Substitutions in a minibinder for a grass F-box protein

Our target was an F-box protein from the grass family, Poaceae.

Target sequence, possibly a single domain: MQAKWYLRAAEGGNVRAMYNISLCYSYGEGLAQDPVRAKRWLQLAADCGHKKALYECGIKLCAAGDKVKCLMYLELATRRGEAAAAHMRDVILESLSVVNAQRAMSDADKWKPRTLHPRPRR

Starting minibinder: SSDEIEKAIEEILKILEELIVIVVEIIMKLNEEIEESKNDPEKQKELEEEKKIAERILDAIKYLDYLANKKLRKRRKEREESQ

Predicted complex (target, then binder):
Amino acid sequence: MQAKWYLRAAEGGNVRAMYNISLCYSYGEGLAQDPVRAKRWLQLAADCGHKKALYECGIKLCAAGDKVKCLMYLELATRRGEAAAAHMRDVILESLSVVNAQRAMSDADKWKPRTLHPRPRR
Amino acid sequence: SSDEIEKAIEEILKILEELIVIVVEIIMKLNEEIEESKNDPEKQKELEEEKKIAERILDAIKYLDYLANKKLRKRRKEREESQ
């Protein structure tokens, strides 16, 4: 089953698989729907620099009211080529003070993707 | 006809992405109104219910976006293999 293959690949550090398995858990495709696991895999994919995961995490932060962190994530997604993020970023930017916008951009400039190394099994 | 369907799916995706922005802006405005009503529990309760509805709408739009993208990728792959 494709979902189980995504899960094995994600556990081995494949970032695209992390994003794909987050969707499988979100929508119950090939796996029982599990929002908690979906959120965890989505966040890990975003931490590793996946552009769609960064965008989705940004949307969630804006909905939760964290505009500064939202703008940082949307900027990261935009830099990585997620075109949908650019429009949302511009909307959020208009709602922030210059100081808070500069802080979000500084945070994006300092941000680095997490790297994962598969561990040998014993 | 196959090309027309792909173009229609692409147009649907543009509309869904615009709707995501609109609904997120609505949620952000509701968050502001909830904060402004912190001394009015009845108003706050009404606003929280509206926010829950907006969040469900956002989830539905994101699911439709997911389905449309999946359909588009499948159609593009099939077209490339037939050319």

Every structure and outcome here was predicted by computer, and none was measured in an assay.

We began with E17Q/I20F/K70F. On the binder's first helix, E17 grazed target A84, and I20 grazed target Y55, I59 and M88. On the second, K70 formed a salt bridge with target E29. If the binder took on these substitutions, its engagement was predicted to be badly impaired, so the start remained our working design. Q17 settled against target A84 and F20 against Y55 and I59, but F70 found no lasting partner. The lost charge pair may have hurt, as may the bulky ring at 20.

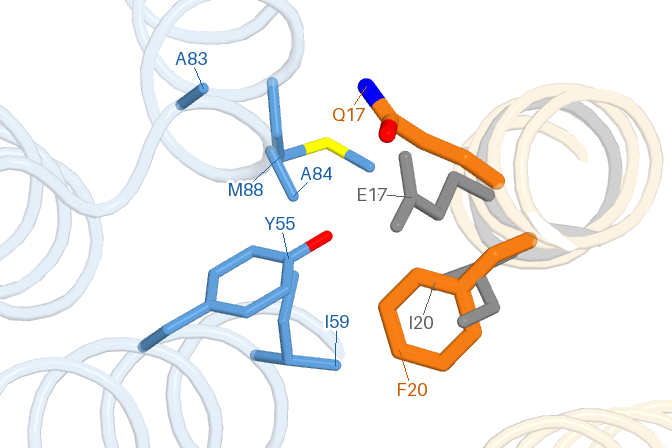
I20F and E17Q near target Y55, I59 and A84, with old side chains gray, new ones orange and target residues blue. Each close-up shows one of several predicted models, with close polar atoms joined by dashes; some don't hold up in repeat predictions, and the text doesn't count them.

Next came V24Y/K62L. Binder V24 rested on target M88, while K62 brushed target Y27, E56 and K60. Placed in the working design, the pair shifted predicted binding very unfavorably and was dropped. Y24 reached target C62, M88 and I92, and L62 met target Y55, E56 and I59. But the binder moved, its V21 losing target M88 and its E25 losing target V91. Perhaps tyrosine was too large for the space valine had filled.

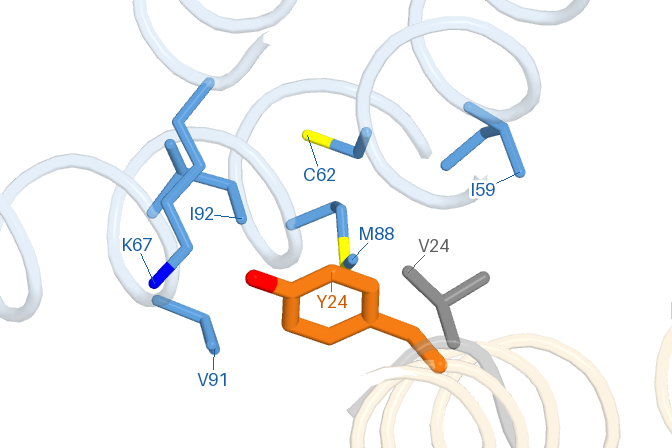
V24Y among target C62, M88, V91 and I92.

In I20T/V24Q/Y66R, the binder gave up I20 and V24, both near target M88, and Y66, which lay against target L23, Y27 and E29. The short version: much worse predicted binding, and nothing kept. T20 remained a glancing contact, Q24 hydrogen-bonded to the backbone of target I59, and R66 formed a salt bridge with target E29. Burying polar groups means stripping water from them, and the new bonds may not have repaid that cost.

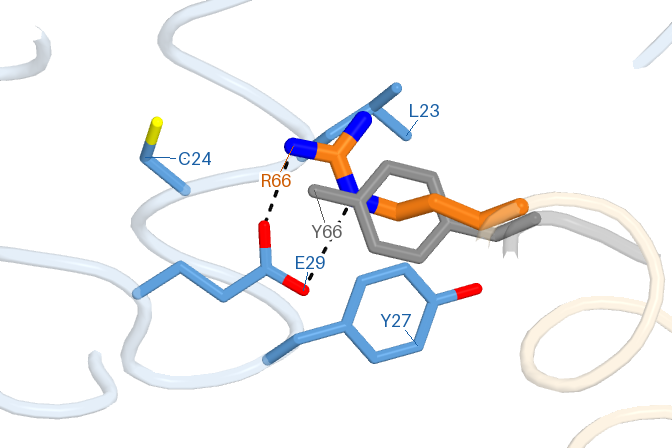
Y66R beside target L23, Y27 and E29.

E25L/Y63R/Y66H changed binder E25, which leaned on target V91, and the tyrosines that shared target Y27. With these in place, the modelled binder engaged the target better, and this became the working design. L25 stayed on target V91 and R63 on Y27, while H66 kept the tyrosine's neighbors and added a hydrogen bond to target E29. Leucine plausibly suited a greasy valine better than glutamate had, and the new bond may have helped, though no substitution was tested alone.

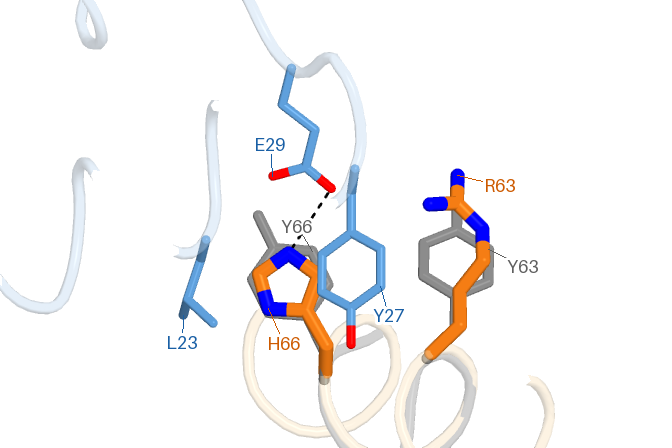
Y66H and Y63R beside target L23, Y27 and E29.

M28L/N31F/E32D took us further along the first helix. Binder M28 touched target C62, K67 and I92, N31 hydrogen-bonded to the backbone of target A63, and E32 paired with target K67. The model said the interface was about as strong as before, so the working design stood. L28 met target C62, G65 and K67, F31 lay on target A64 and G65, and the shorter D32 hardly reached K67. New nonpolar contact may have offset the lost polar bonds.

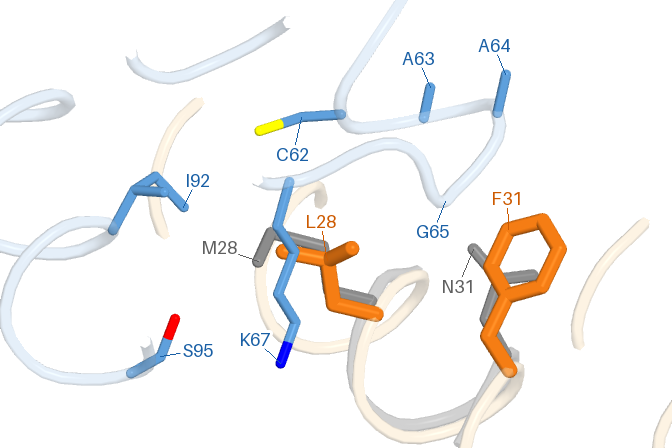
M28L and N31F near target C62, A64, G65 and K67.

Then came K51Q/R63K, on the second helix, where K51 skimmed target A63 and R63 lay along target Y27. If the binder took on both, its engagement was expected to be preserved, and neither was carried forward. Q51 had no stable contact, and K63 still lay on target Y27. Either long side chain could apparently cover that ring.

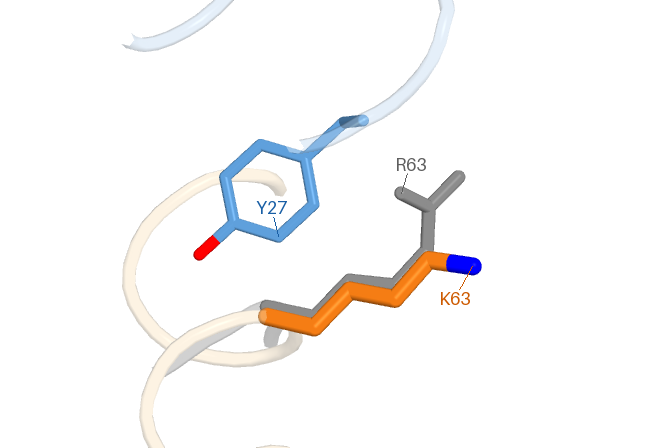
R63K next to target Y27.

For E17N/V21L, binder E17 was by now resting on target A84, and V21 on target H87, M88 and V91. Introduced into the working design, the pair shifted computed binding favorably, and both were carried forward. N17 hydrogen-bonded to target Y55 and the backbone of A84, while L21 kept the valine's partners. The larger leucine may have filled that patch more fully, or the new bonds may have contributed.

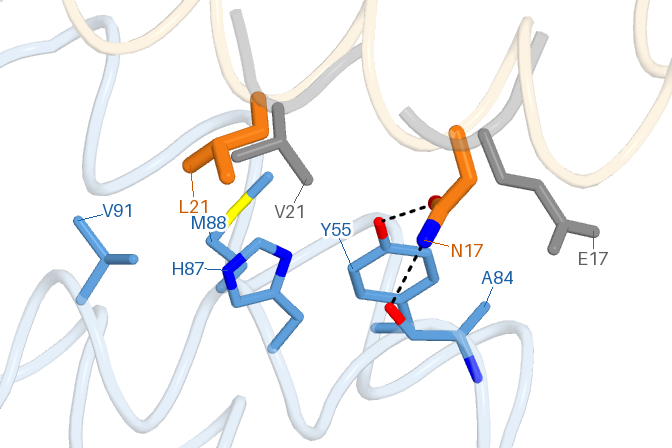
V21L and E17N near target Y55, A84, H87, M88 and V91.

N17D/R63K replaced that asparagine, bonded to target Y55 and A84, and the arginine on target Y27. With both in place, the target was predicted to be engaged about as well as by the working design, which stayed. K63 kept its contact, and D17 still touched target A84 but lost the hydrogen bonds. That suggested those bonds were dispensable, and hinted that L21 had mattered in the previous gain.

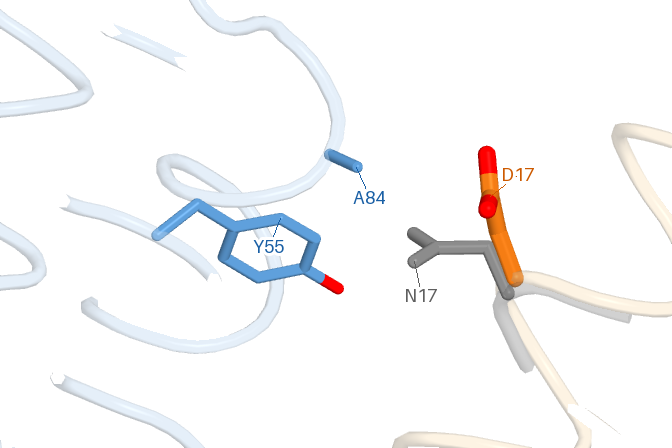
N17D beside target Y55 and A84.

In K7R/P41G/K62M, binder K7 and P41 had no lasting contact with the target, while K62 rested on target I59. In short, predicted binding was essentially unchanged, and the variant was set aside. R7 and G41 stayed out of the interface. M62 touched target E56 and I59, and binder L58 also met I59, while binder K70 stopped nestling against target E29. These small trades may have canceled out.

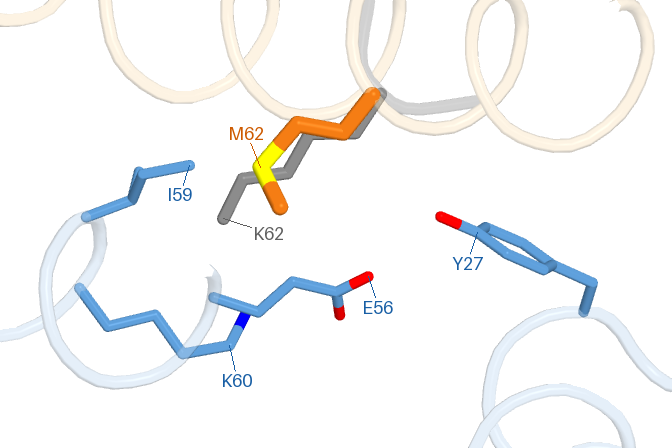
K62M among target Y27, E56, I59 and K60.

I27Y/H66R altered binder I27, which sat on target A63, and H66, hydrogen-bonded to target E29. The model said this greatly weakened the interface, and we kept neither. The new tyrosine still touched target A63, and R66 kept the histidine's neighbors while forming a salt bridge with target E29, against which binder K70 no longer nestled. Those contacts did not readily explain so large a drop, although arginine at 66 had now appeared in two poor variants.

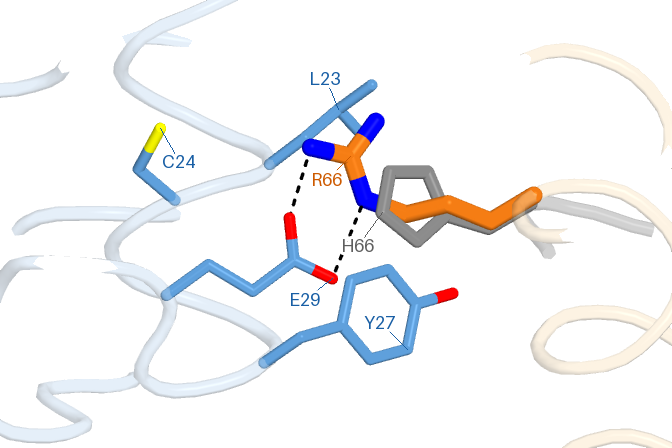
H66R beside target L23, Y27 and E29.

I20L/I27V/M28K ran along the first helix, where I20 touched target I59, I27 touched target A63, and M28 touched target C62, K67 and I92. If the binder took these on, its engagement was expected to suffer severely, so they were discarded. L20 and V27 kept their partners, with L20 adding target Y55. K28, however, lost target C62 and I92 and put a positive charge beside K67. The salt bridge from binder E32 to target K67 vanished, as did a hydrogen bond from binder E18 to target H87. Charge repulsion was a likely contributor.

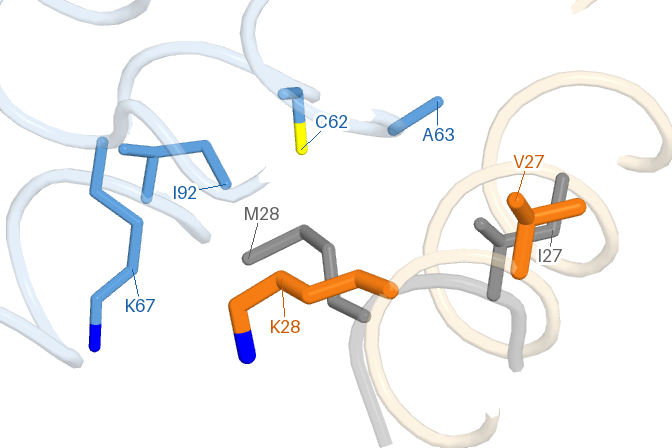
M28K and I27V near target C62, A63, K67 and I92.

L21M/L25Q/K62M exchanged the binder's leucines over target H87, M88 and V91, along with its lysine on target I59. Placed in the working design, the set shifted predicted binding unfavorably and was not kept. M21 lost target V91, Q25 still touched it, and M62 added a backbone hydrogen bond with target Y27. Binder N17 and E18 lost their bonds to target A84 and H87, respectively. Since K62M had been tolerated earlier, poorer hydrophobic cover of V91 seemed the likelier cause.

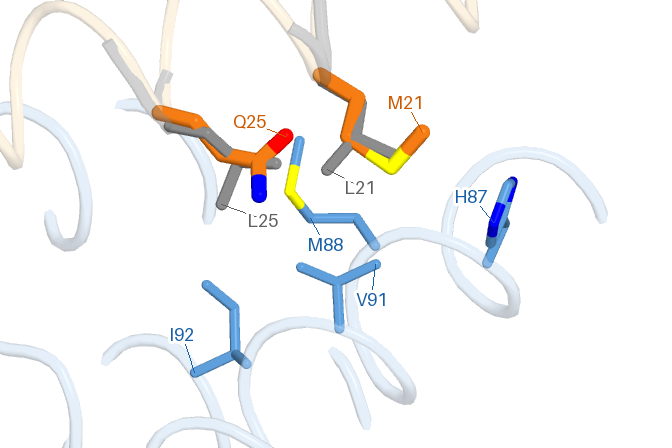
L21M and L25Q near target H87, M88, V91 and I92.

I20V/K62Y changed residues that met target I59 from opposite helices of the binder. The short version here was worse computed binding, so the working design held. Both newcomers still touched target I59, and Y62 made a backbone hydrogen bond with target Y27, but binder E18 lost its bond to target H87. That loss, or the smaller side chain at 20, may have been responsible.

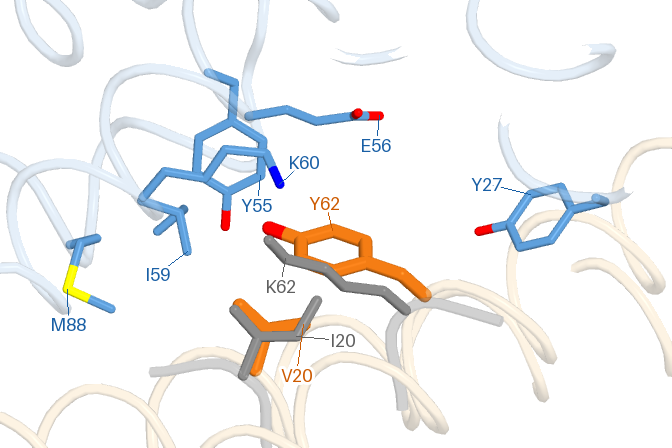
K62Y and I20V among target Y27, Y55, E56 and I59.

I5K/E81A lay near the binder's two ends, where neither residue held on to the target. With these in place, modelled engagement was about as good as before, and we moved on without them. The new residues made no steady contact either, presumably the reason so little changed.

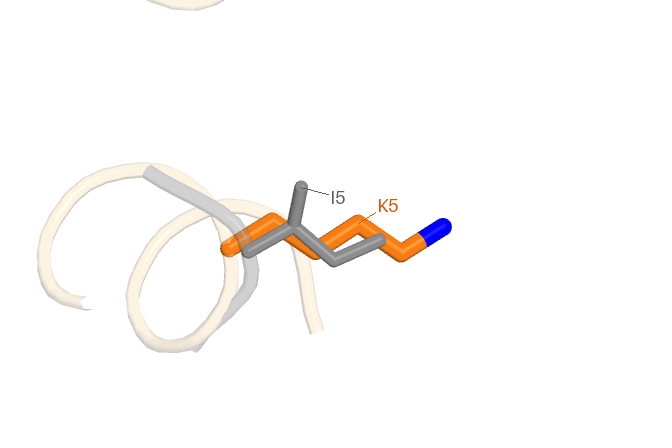
I5K, with no target residue close enough to be drawn.

R63Y/N69E restored tyrosine in place of the arginine on target Y27, and replaced binder N69, which had no regular partner. The model said the strength of the interface was left intact, and the working design stayed. Y63 lay on target Y27, and salt bridges formed from binder E69 to target K52 and from binder K62 to target E56, while binder K70 sat less snugly on target E29. Surface charge pairs compete with water, which may be why these brought no net gain.

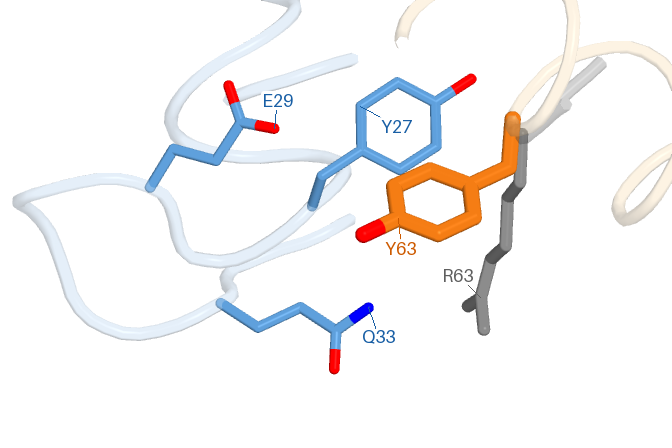
R63Y near target Y27, E29 and Q33.

K43R/K51R/R63Y made the same swap over target Y27 and changed two binder lysines, K43 with no stable contact and K51 just brushing target A63. If the binder took on this set, its engagement was predicted to hold steady, and it was not adopted. Neither arginine found a partner, and Y63 again covered target Y27. Position 63 seemed to have little preference between tyrosine and arginine.

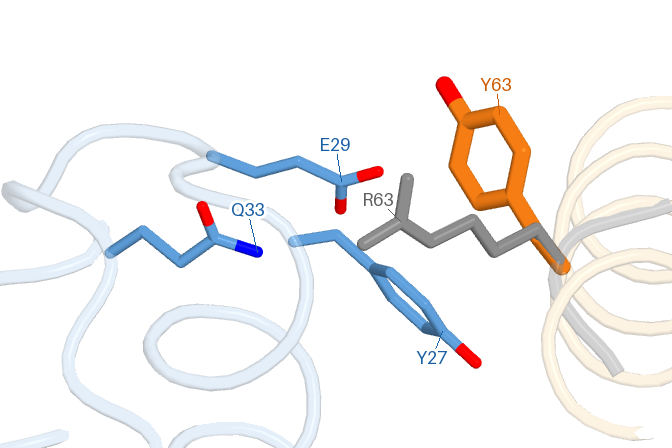
R63Y beside target Y27, E29 and Q33.

In I57T/R63Y/N69E, only binder R63 had been in steady contact, with target Y27. Put into the working design, the substitutions left computed binding about where it was, and none was retained. T57 stayed out of the interface, Y63 lay on target Y27, and the salt bridges to target K52 and E56 reappeared. Again, the extra charge pairs seemed to buy little.

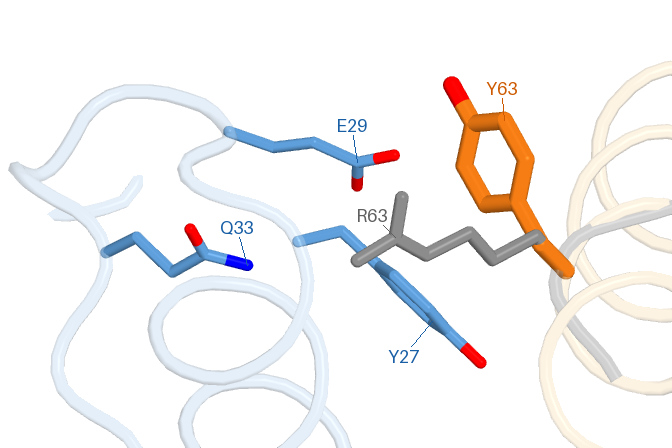
R63Y with target Y27, E29 and Q33.

N17E/L58Y/K62W replaced binder N17, hydrogen-bonded to target Y55 and A84, L58, which grazed target I59, and K62, which rested on it. With these in place, the target was predicted to be engaged worse than by the working design, which we kept. Y58 lay on target I59, while W62 left it for target K52, Y55 and E56 and made a backbone hydrogen bond with target Y27. E17 lacked the asparagine's bonds, binder E18 lost its bond to target H87, and binder L21 lost target V91. The large rings may have disturbed the seating of the first helix, though N17E could have shared the blame.

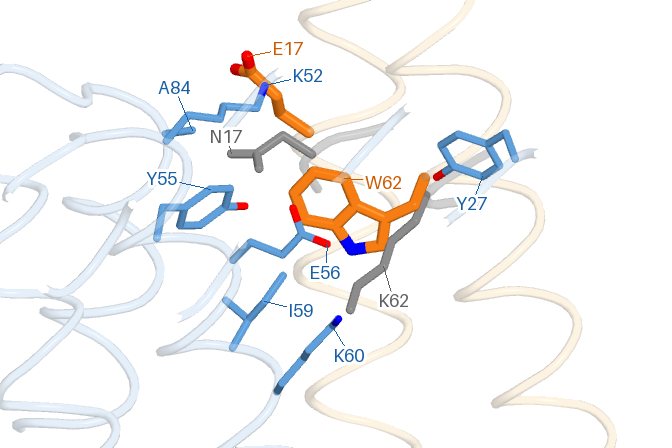
K62W and N17E among target K52, Y55, E56, I59 and A84.

That left us with the best design overall, carrying E17N/V21L/E25L/Y63R/Y66H. It was predicted to bind better than the start, with a confidently modelled interface.

Final sequence: SSDEIEKAIEEILKILNELILIVVLIIMKLNEEIEESKNDPEKQKELEEEKKIAERILDAIKRLDHLANKKLRKRRKEREESQ

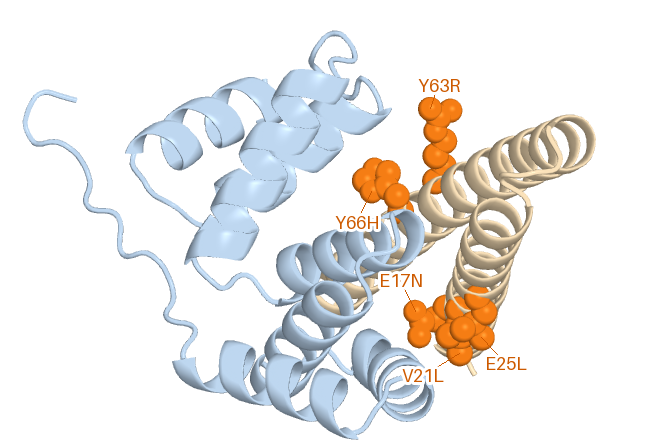
The whole final complex, with the target pale blue, the binder pale orange and the side chains that differ from the start as orange spheres.

So what did this target want? The predictions favored a first helix with a hydrophobic face: I20 on target I59, L21, V24 and L25 over target H87, M88 and V91, I27 on target A63, and M28 against target C62 and I92. Leucines at 21 and 25 each arrived in an improved variant. Around them, binder N17, E18, N31 and E32 made polar contacts with target Y55, H87, A63 and K67, respectively, though 17, 31 and 32 tolerated change. On the second helix, the predictions favored H66 and K70 facing target E29, accepted lysine or methionine at 62 over target I59, and allowed arginine, lysine or tyrosine at 63 over target Y27.

Because substitutions always came in groups, the cautions remained inferences. The predictions argued against replacing binder I20 or V24, putting a positive charge at 28 beside target K67, placing aromatic rings at 62 or arginine at 66, and giving up the salt bridge at 70. They gave little reason to add salt bridges at the rim, and more reason to keep medium-sized hydrophobic side chains fitted closely to the target.